# Side-chain swaps in a nanobody against a ribonuclease H-like protein

The target was a bacterial 14.7 kDa ribonuclease H-like protein. Its site comprised an exposed strand, the neighboring helices and the C-terminal tail. Every structure and outcome here is a prediction; nothing was measured.

Target sequence: MTLTIHIDGAARGNPGPAAFAAVFLQDGQLLLEEKQFVGKTTNNVAEYLALLHALRRAAQMGARRLHIFSDSELLVRQMTGVYQVRDPKLRQLYEQAQELVRQFEEVRLTHVPRKQNRQADKLCNQALDEAERLGLTDHHPS

Starting nanobody: QVQLQESGGGLVQAGGSLRLSCAASGNLFFFFFVGWYRQAPGKEREFVAAINFDGDTNYADSVKGRFTISRDNAKNTVYLQMNSLKPEDTAVYYCASGGDLYWGQGTQVTVSS

Folding the sequences together gives this model.
Amino acid sequence: MTLTIHIDGAARGNPGPAAFAAVFLQDGQLLLEEKQFVGKTTNNVAEYLALLHALRRAAQMGARRLHIFSDSELLVRQMTGVYQVRDPKLRQLYEQAQELVRQFEEVRLTHVPRKQNRQADKLCNQALDEAERLGLTDHHPS
Amino acid sequence: QVQLQESGGGLVQAGGSLRLSCAASGNLFFFFFVGWYRQAPGKEREFVAAINFDGDTNYADSVKGRFTISRDNAKNTVYLQMNSLKPEDTAVYYCASGGDLYWGQGTQVTVSS
Repeated sequence: MTLTIHIDGAARGNPGPAAFAAVFLQDGQLLLEEKQFVGKTTNNVAEYLALLHALRRAAQMGARRLHIFSDSELLVRQMTGVYQVRDPKLRQLYEQAQELVRQFEEVRLTHVPRKQNRQADKLCNQALDEAERLGLTDHHPS
Repeated sequence: QVQLQESGGGLVQAGGSLRLSCAASGNLFFFFFVGWYRQAPGKEREFVAAINFDGDTNYADSVKGRFTISRDNAKNTVYLQMNSLKPEDTAVYYCASGGDLYWGQGTQVTVSS
């Protein structure tokens, strides 16, 4: 089974309230859309949380080959070995993602412009709007 | 689709302890954010404590040093350990997750003098 997955992570502030989304397709047909508010963090962390979720979910779905699209150039370049991961928080997430990648026959990760990632971006904003409406964003880190 | 169930409330004397649990039904999602909130009679719901997937925590000033939030990922459960309880902690306690979830029915905590 081969899946196409569009991921996005977003934060409102740096750090700020953050969310991720993932859109799963097979043969051009939508299978699943997921989104989640993740608390206060940075854009880059939220992007890695999106990737981790996509990999775990794809494994649960029995996928063996993945093509993952992200509008985060940093995430794509770090995961493909072009950039080093120096930030300790991102390194921890990067290492978890690399371990999950080894469970698949193939994982391709491709950078796309944001305008080619619109559904995932929309879902991220929906998750942030819902969290704000429920009052989940009203606290601040100390 | 995913429901959160609060438990562990009850009646306790001031200075006592309780441990609340927030368990999720549905075993396909990881909790990335879970928060505890409380509402006393005649008051608005207020933030108590939160935890993300990597263990980072945040607390309301009124509970810092007395309450501890923790997560057991294997059980898909978040705990709130409440020590040195005060009558002012009396409230219905709710958990919420960052997924497509609603407020649960809550669990009553009553701290007597």

Numbering runs sequentially along each chain rather than following an antibody scheme. Initially, F32 and F33 of the binder's CDR1 lay along target Q36 to G39, while CDR2 reached target L49, K89 and L93. Each variant was compared with the incumbent, the best design so far.

## F30T + F53M

The modelled interface deteriorated with F30T + F53M. In CDR1, F30 had rested against target R56; in CDR2, F53 had met target L49 and L93. The variant could not be placed reliably. Losing aromatic surface may explain that, though neither swap can be singled out.

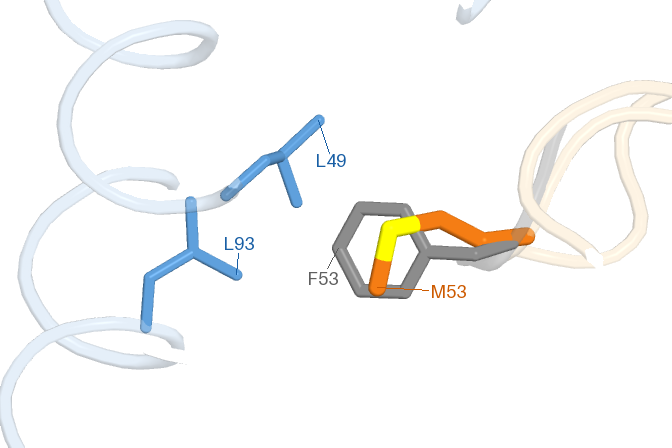
F53M beside target L49 and L93, with the old side chain gray, the new one orange and target residues blue. Only one of the repeated predictions is pictured each time, with dashes for its possible hydrogen bonds; the text goes by what most predictions agree on, which may be fewer bonds.

## G99S

G99S, in CDR3, increased predicted affinity. Glycine had only grazed target K35 and Q36, whereas serine settled against Q36. A small polar side chain plausibly suited this exposed stretch of strand. The variant became the incumbent.

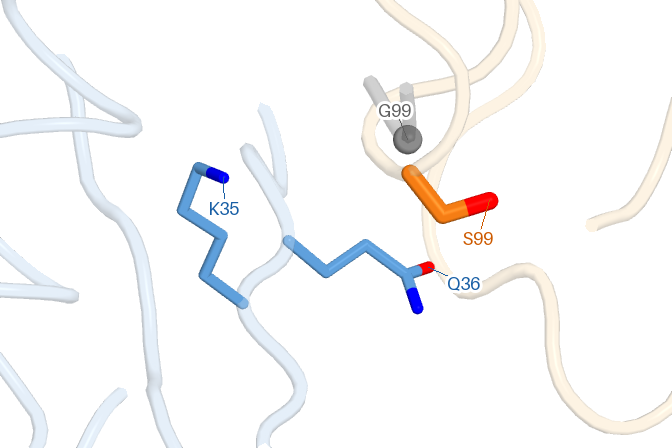
G99S with target K35 and Q36.

## F29Y + F30R

F29Y + F30R was computed to be strongly unfavorable. Both CDR1 phenylalanines had touched target R56, and F30 also contacted target H53 and made a backbone hydrogen bond to Q36. No dependable pose emerged. An arginine beside target R56 could be repelled, but the tyrosine may have contributed too.

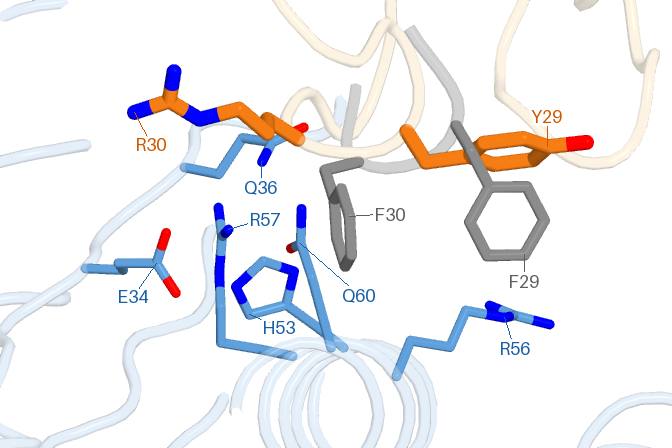
F29Y + F30R laid onto the earlier pose, near target Q36, H53, R56 and R57.

## F53W + N58Y

With F53W + N58Y in CDR2, the modelled interaction got stronger. F53 had no persistent contact in the incumbent, but tryptophan reached target V45, L49, K89 and L93, a largely hydrophobic patch suited to a broad ring. N58 had skimmed the target's tail; tyrosine lay against H139, H140 and P141 there and hydrogen-bonded to the target K40 backbone.

Binder T57 gained a backbone bond to target S142, while binder A96 and W103 left target L136. Either swap could account for the gain, and both were carried forward.

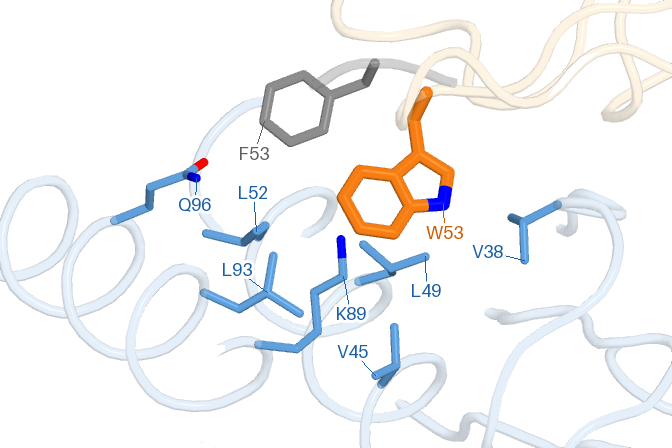
F53W among target V45, L49, K89 and L93.

## N27R + L28I

Predicted affinity decreased with N27R + L28I. Neither CDR1 position had engaged the target steadily; afterwards I28 still did not, and R27 only brushed target R57. Binder N52 gained a bond to the target K40 backbone, but F30 lost target R57, F32 lost target H53 and T57 lost its bond to the tail. The cost seemed to be indirect.

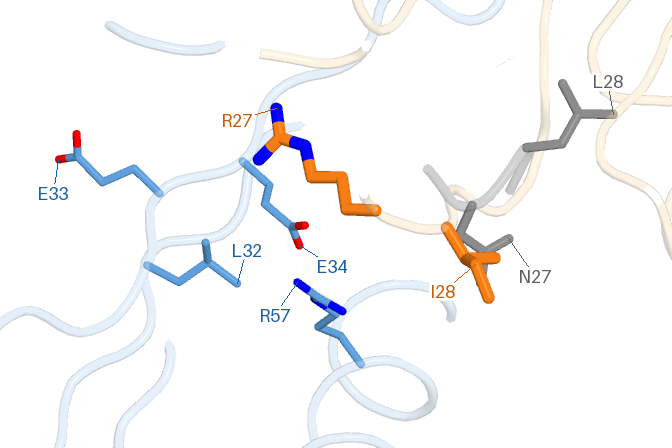
N27R + L28I near target E34 and R57, with the old binder laid onto the new pose.

## T57S + S99N

T57S + S99N left the modelled interface about as good as before. In CDR2, serine kept threonine's backbone bond to target S142 and added another. In CDR3, asparagine retained the contact with target Q36 and bonded to the K35 backbone. These exposed polar contacts may have offered little over bonding to water, and the incumbent stayed.

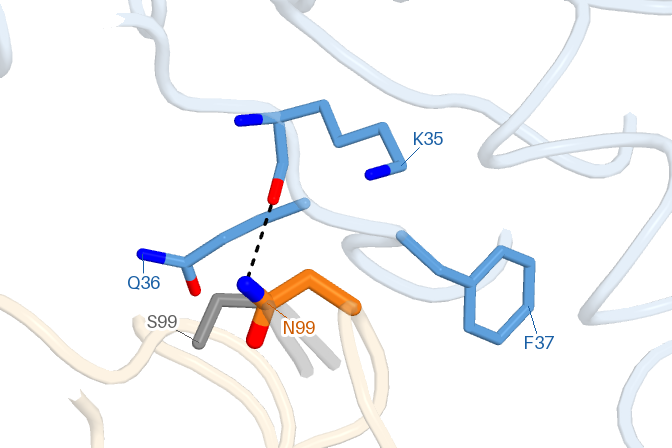
S99N alongside target K35, Q36 and F37.

## F30S + F33L

The modelled interaction got much weaker with F30S + F33L. F30 had spread across target H53, R56, R57 and Q60, and F33 had covered target F37, V38, G39 and L136. The prediction found no convincing arrangement for the variant. Smaller side chains probably could not cover those surfaces, although the blame cannot be divided.

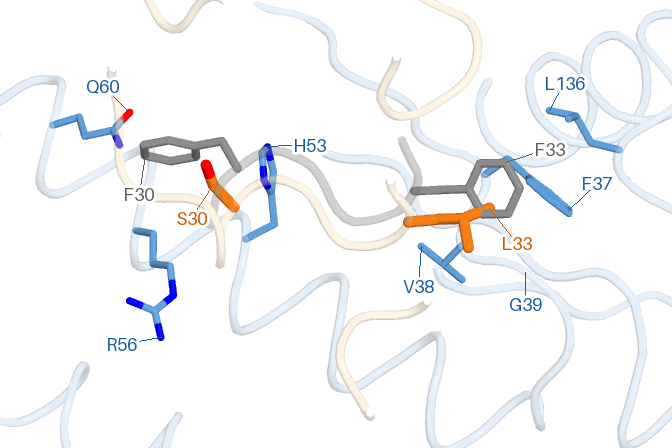
F30S + F33L with target F37, V38, G39, H53, R56 and L136.

## N27R

N27R alone was computed to be unfavorable. Where asparagine had made no lasting contact, arginine put positive charge near target R57. The pose shifted, and binder F30, F32 and T57 lost the same contacts as with N27R + L28I. Repulsion was a plausible cause, and this swap alone could account for that earlier decline.

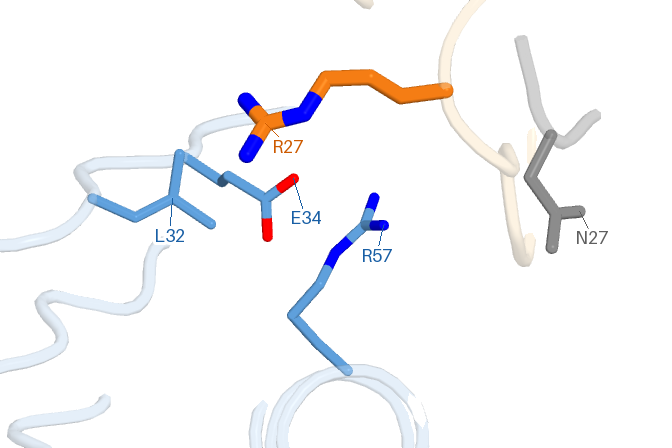
N27R near target L32, E34 and R57, with the old binder laid onto the new pose.

## F30E + D54W

F30E + D54W decreased predicted affinity. Glutamate kept the backbone bond to target Q36 and bonded to Q60, but gave up the ring's contacts with H53, R56 and R57. In CDR2, W54 traded a salt bridge with target K89 for contact with V45, L49, K89 and L93, while binder W53 lost target V45. The tryptophans may have competed for one patch, or the lost ring or charge may have mattered more.

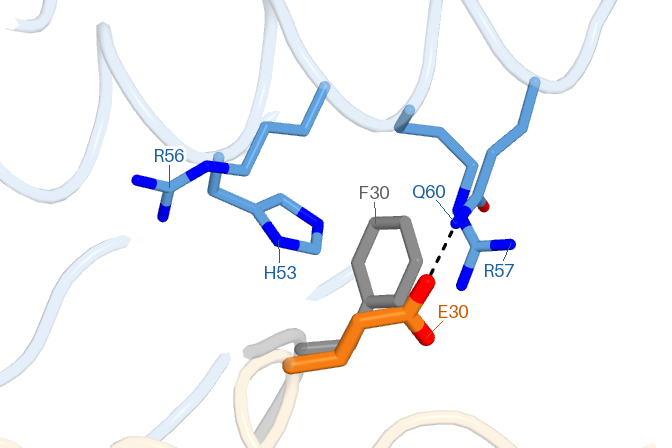
F30E facing target H53, R56, R57 and Q60.

## F29Q + S99H

Predicted affinity hardly moved with F29Q + S99H. F29 had only glanced against target R56, whereas glutamine leaned on it and formed a hydrogen bond. Histidine met target Q36 as serine had. Both positions seemed to tolerate polar replacements, and neither swap was kept.

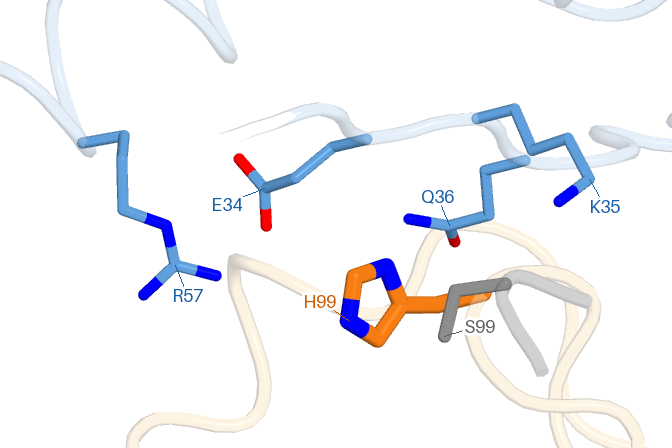
S99H near target E34, K35, Q36 and R57.

## L28I + F32A

The modelled interface improved with L28I + F32A. F32 had contacted target F20, Q36, V38, L49 and H53, and alanine retained only faint contact with the strand. But the pose shifted, and binder F31 took up the hydrophobic pocket of target F20, L49 and L52. Position 28, previously unengaged, now met target R56 and Q60 and made a backbone bond to Q36, as F30 released Q36, R57 and Q60.

Removing one ring apparently let its neighbor fit the pocket better, though neither swap was tested alone. This pair made the new incumbent.

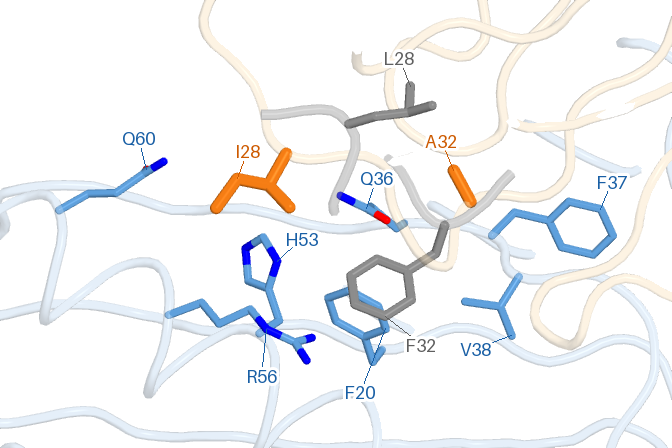
L28I + F32A with target F20, Q36, V38, R56 and Q60.

## F31Y + F33Y

F31Y + F33Y was computed to be roughly neutral. Y31 held target L49 and L52, exchanging contact with F20 for a hydrogen bond to R56. Y33 reproduced phenylalanine's contacts with the strand and target L136. Keeping the rings presumably preserved the fit, and the incumbent was retained.

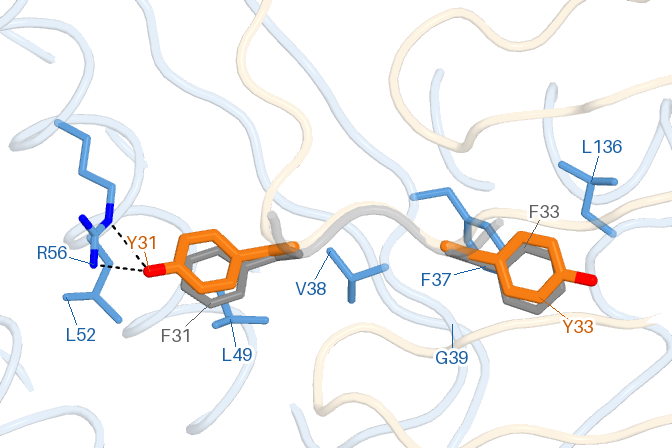
F31Y + F33Y with target F37, V38, L49, L52, R56 and L136.

## F31D

F31D made the modelled interaction weaker. Aspartate formed a salt bridge with target R56 and a backbone bond to Q36, and still touched L49, but lost F20 and L52. Binder I28 also lost its bond to target Q36. An ion pair seemed poor compensation for emptying a hydrophobic pocket.

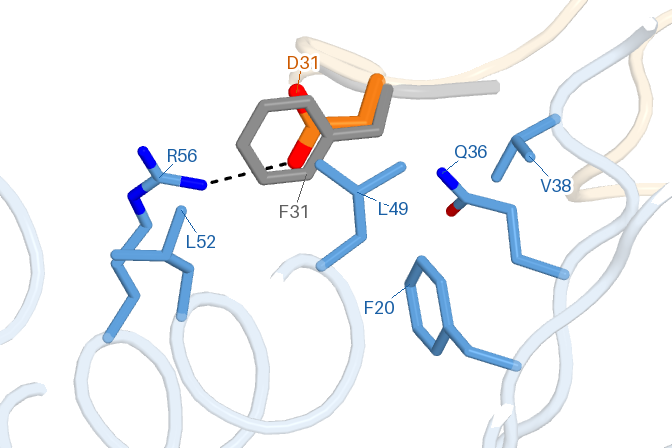
F31D among target F20, Q36, L49, L52 and R56.

## F31Y

On its own, F31Y left predicted affinity essentially unchanged. The ring again stayed on target L49 and L52, lost F20 and bonded to R56. The salt bridge between binder D54 and target K89 also disappeared, suggesting that it was not essential. The incumbent kept F31.

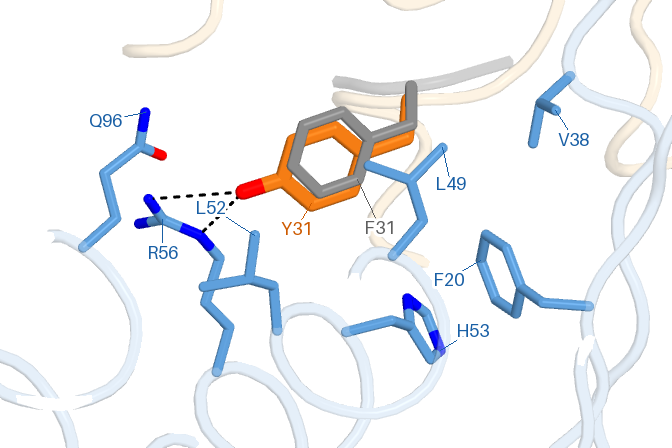
F31Y with target F20, L49, L52 and R56.

## F31Y + G98I

The modelled interface deteriorated sharply with F31Y + G98I. Y31 behaved as before. In CDR3, isoleucine kept glycine's backbone bond to target F37 and added contacts with F37, A127, E130, A131 and L136. However, binder A96 lost target L136, and binder L101 lost target A131. Since F31Y alone was neutral, G98I was the likely cause, perhaps by wedging apart surfaces that had fitted closely.

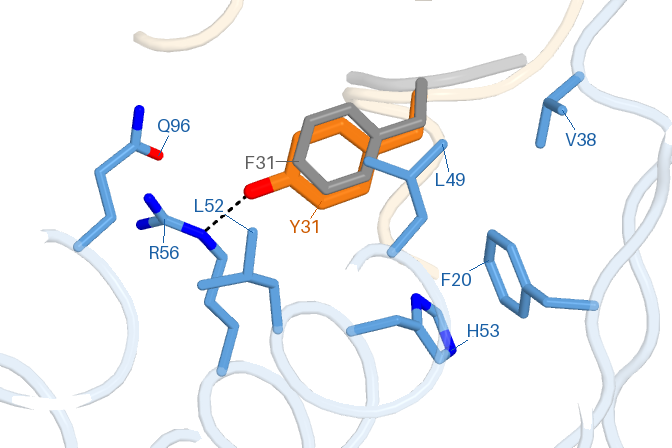
The F31Y swap of this pair, near target F20, L49, L52 and R56.

## F33Y + G98L

Predicted affinity decreased steeply with F33Y + G98L. F33 and G98 had both paired their backbones with target F37, and the variant yielded no trustworthy pose. As with isoleucine, bulk at position 98 may have obstructed the close approach to the strand.

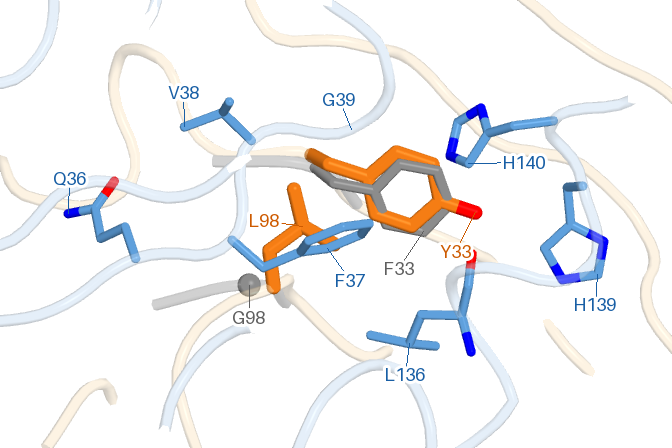
F33Y + G98L laid onto the earlier pose, beside target F37, V38, G39 and L136.

## F33Y

F33Y alone made no appreciable difference to the modelled interaction. Tyrosine kept the backbone bond and contacts with target F37, V38, G39 and L136, and also reached H140. It was not adopted, but its tolerance pointed to G98L as the trouble in the preceding variant.

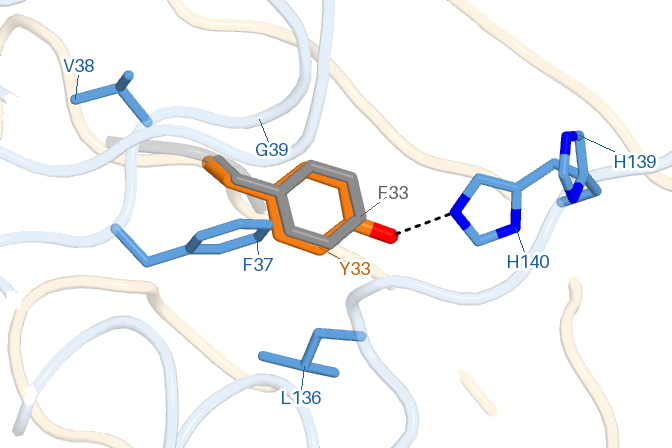
F33Y with target F37, V38, G39, L136 and H140.

## D100P

D100P, in CDR3, was computed to be unfavorable. Neither residue touched the target consistently, so contacts did not explain the result. Proline may have constrained the loop that presented G98 and L101.

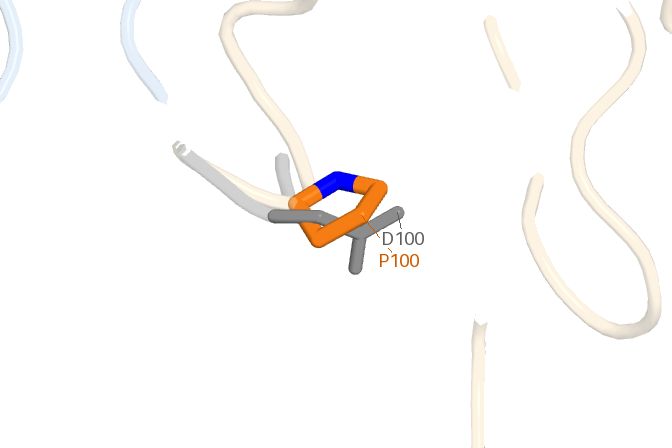
D100P, with no target residue close enough to be drawn.

## What this target wants from a binder

The best design carried L28I + F32A + F53W + N58Y + G99S. Its modelled interface was confidently predicted and much improved over the start, although Y58 no longer showed a steady contact.

Final nanobody: QVQLQESGGGLVQAGGSLRLSCAASGNIFFFAFVGWYRQAPGKEREFVAAINWDGDTYYADSVKGRFTISRDNAKNTVYLQMNSLKPEDTAVYYCASGSDLYWGQGTQVTVSS

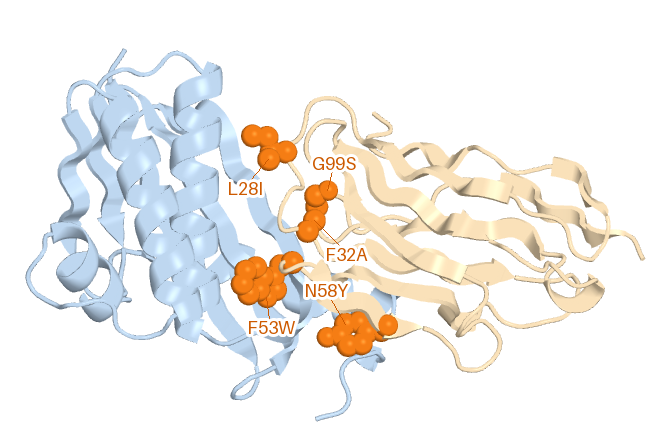
The final complex, with the target pale blue, the binder pale orange and side chains differing from the start as orange spheres.

The predictions favored backbone pairing with the target strand, through binder F33 and G98 to F37 and W53 to V38, flanked by hydrophobic contacts. Phenylalanine or tyrosine suited both position 31, against target L49 and L52, and position 33, over the strand and L136. Tryptophan at 53 covered the patch around target V45 and L93. Isoleucine at 28 was favored together with alanine at 32, and a polar residue at 99 served target Q36. Binder Y37, A96, L101 and W103 covered the target's C-terminal helix.

The predictions argued against bulk at binder position 98, aspartate at 31, proline at 100 and arginine at 27, near target R57. Every variant replacing F30 also fared worse, though each carried another swap. Extra hydrogen bonds brought little by themselves; the models preferred keeping the rings seated and the strand pairing uncrowded.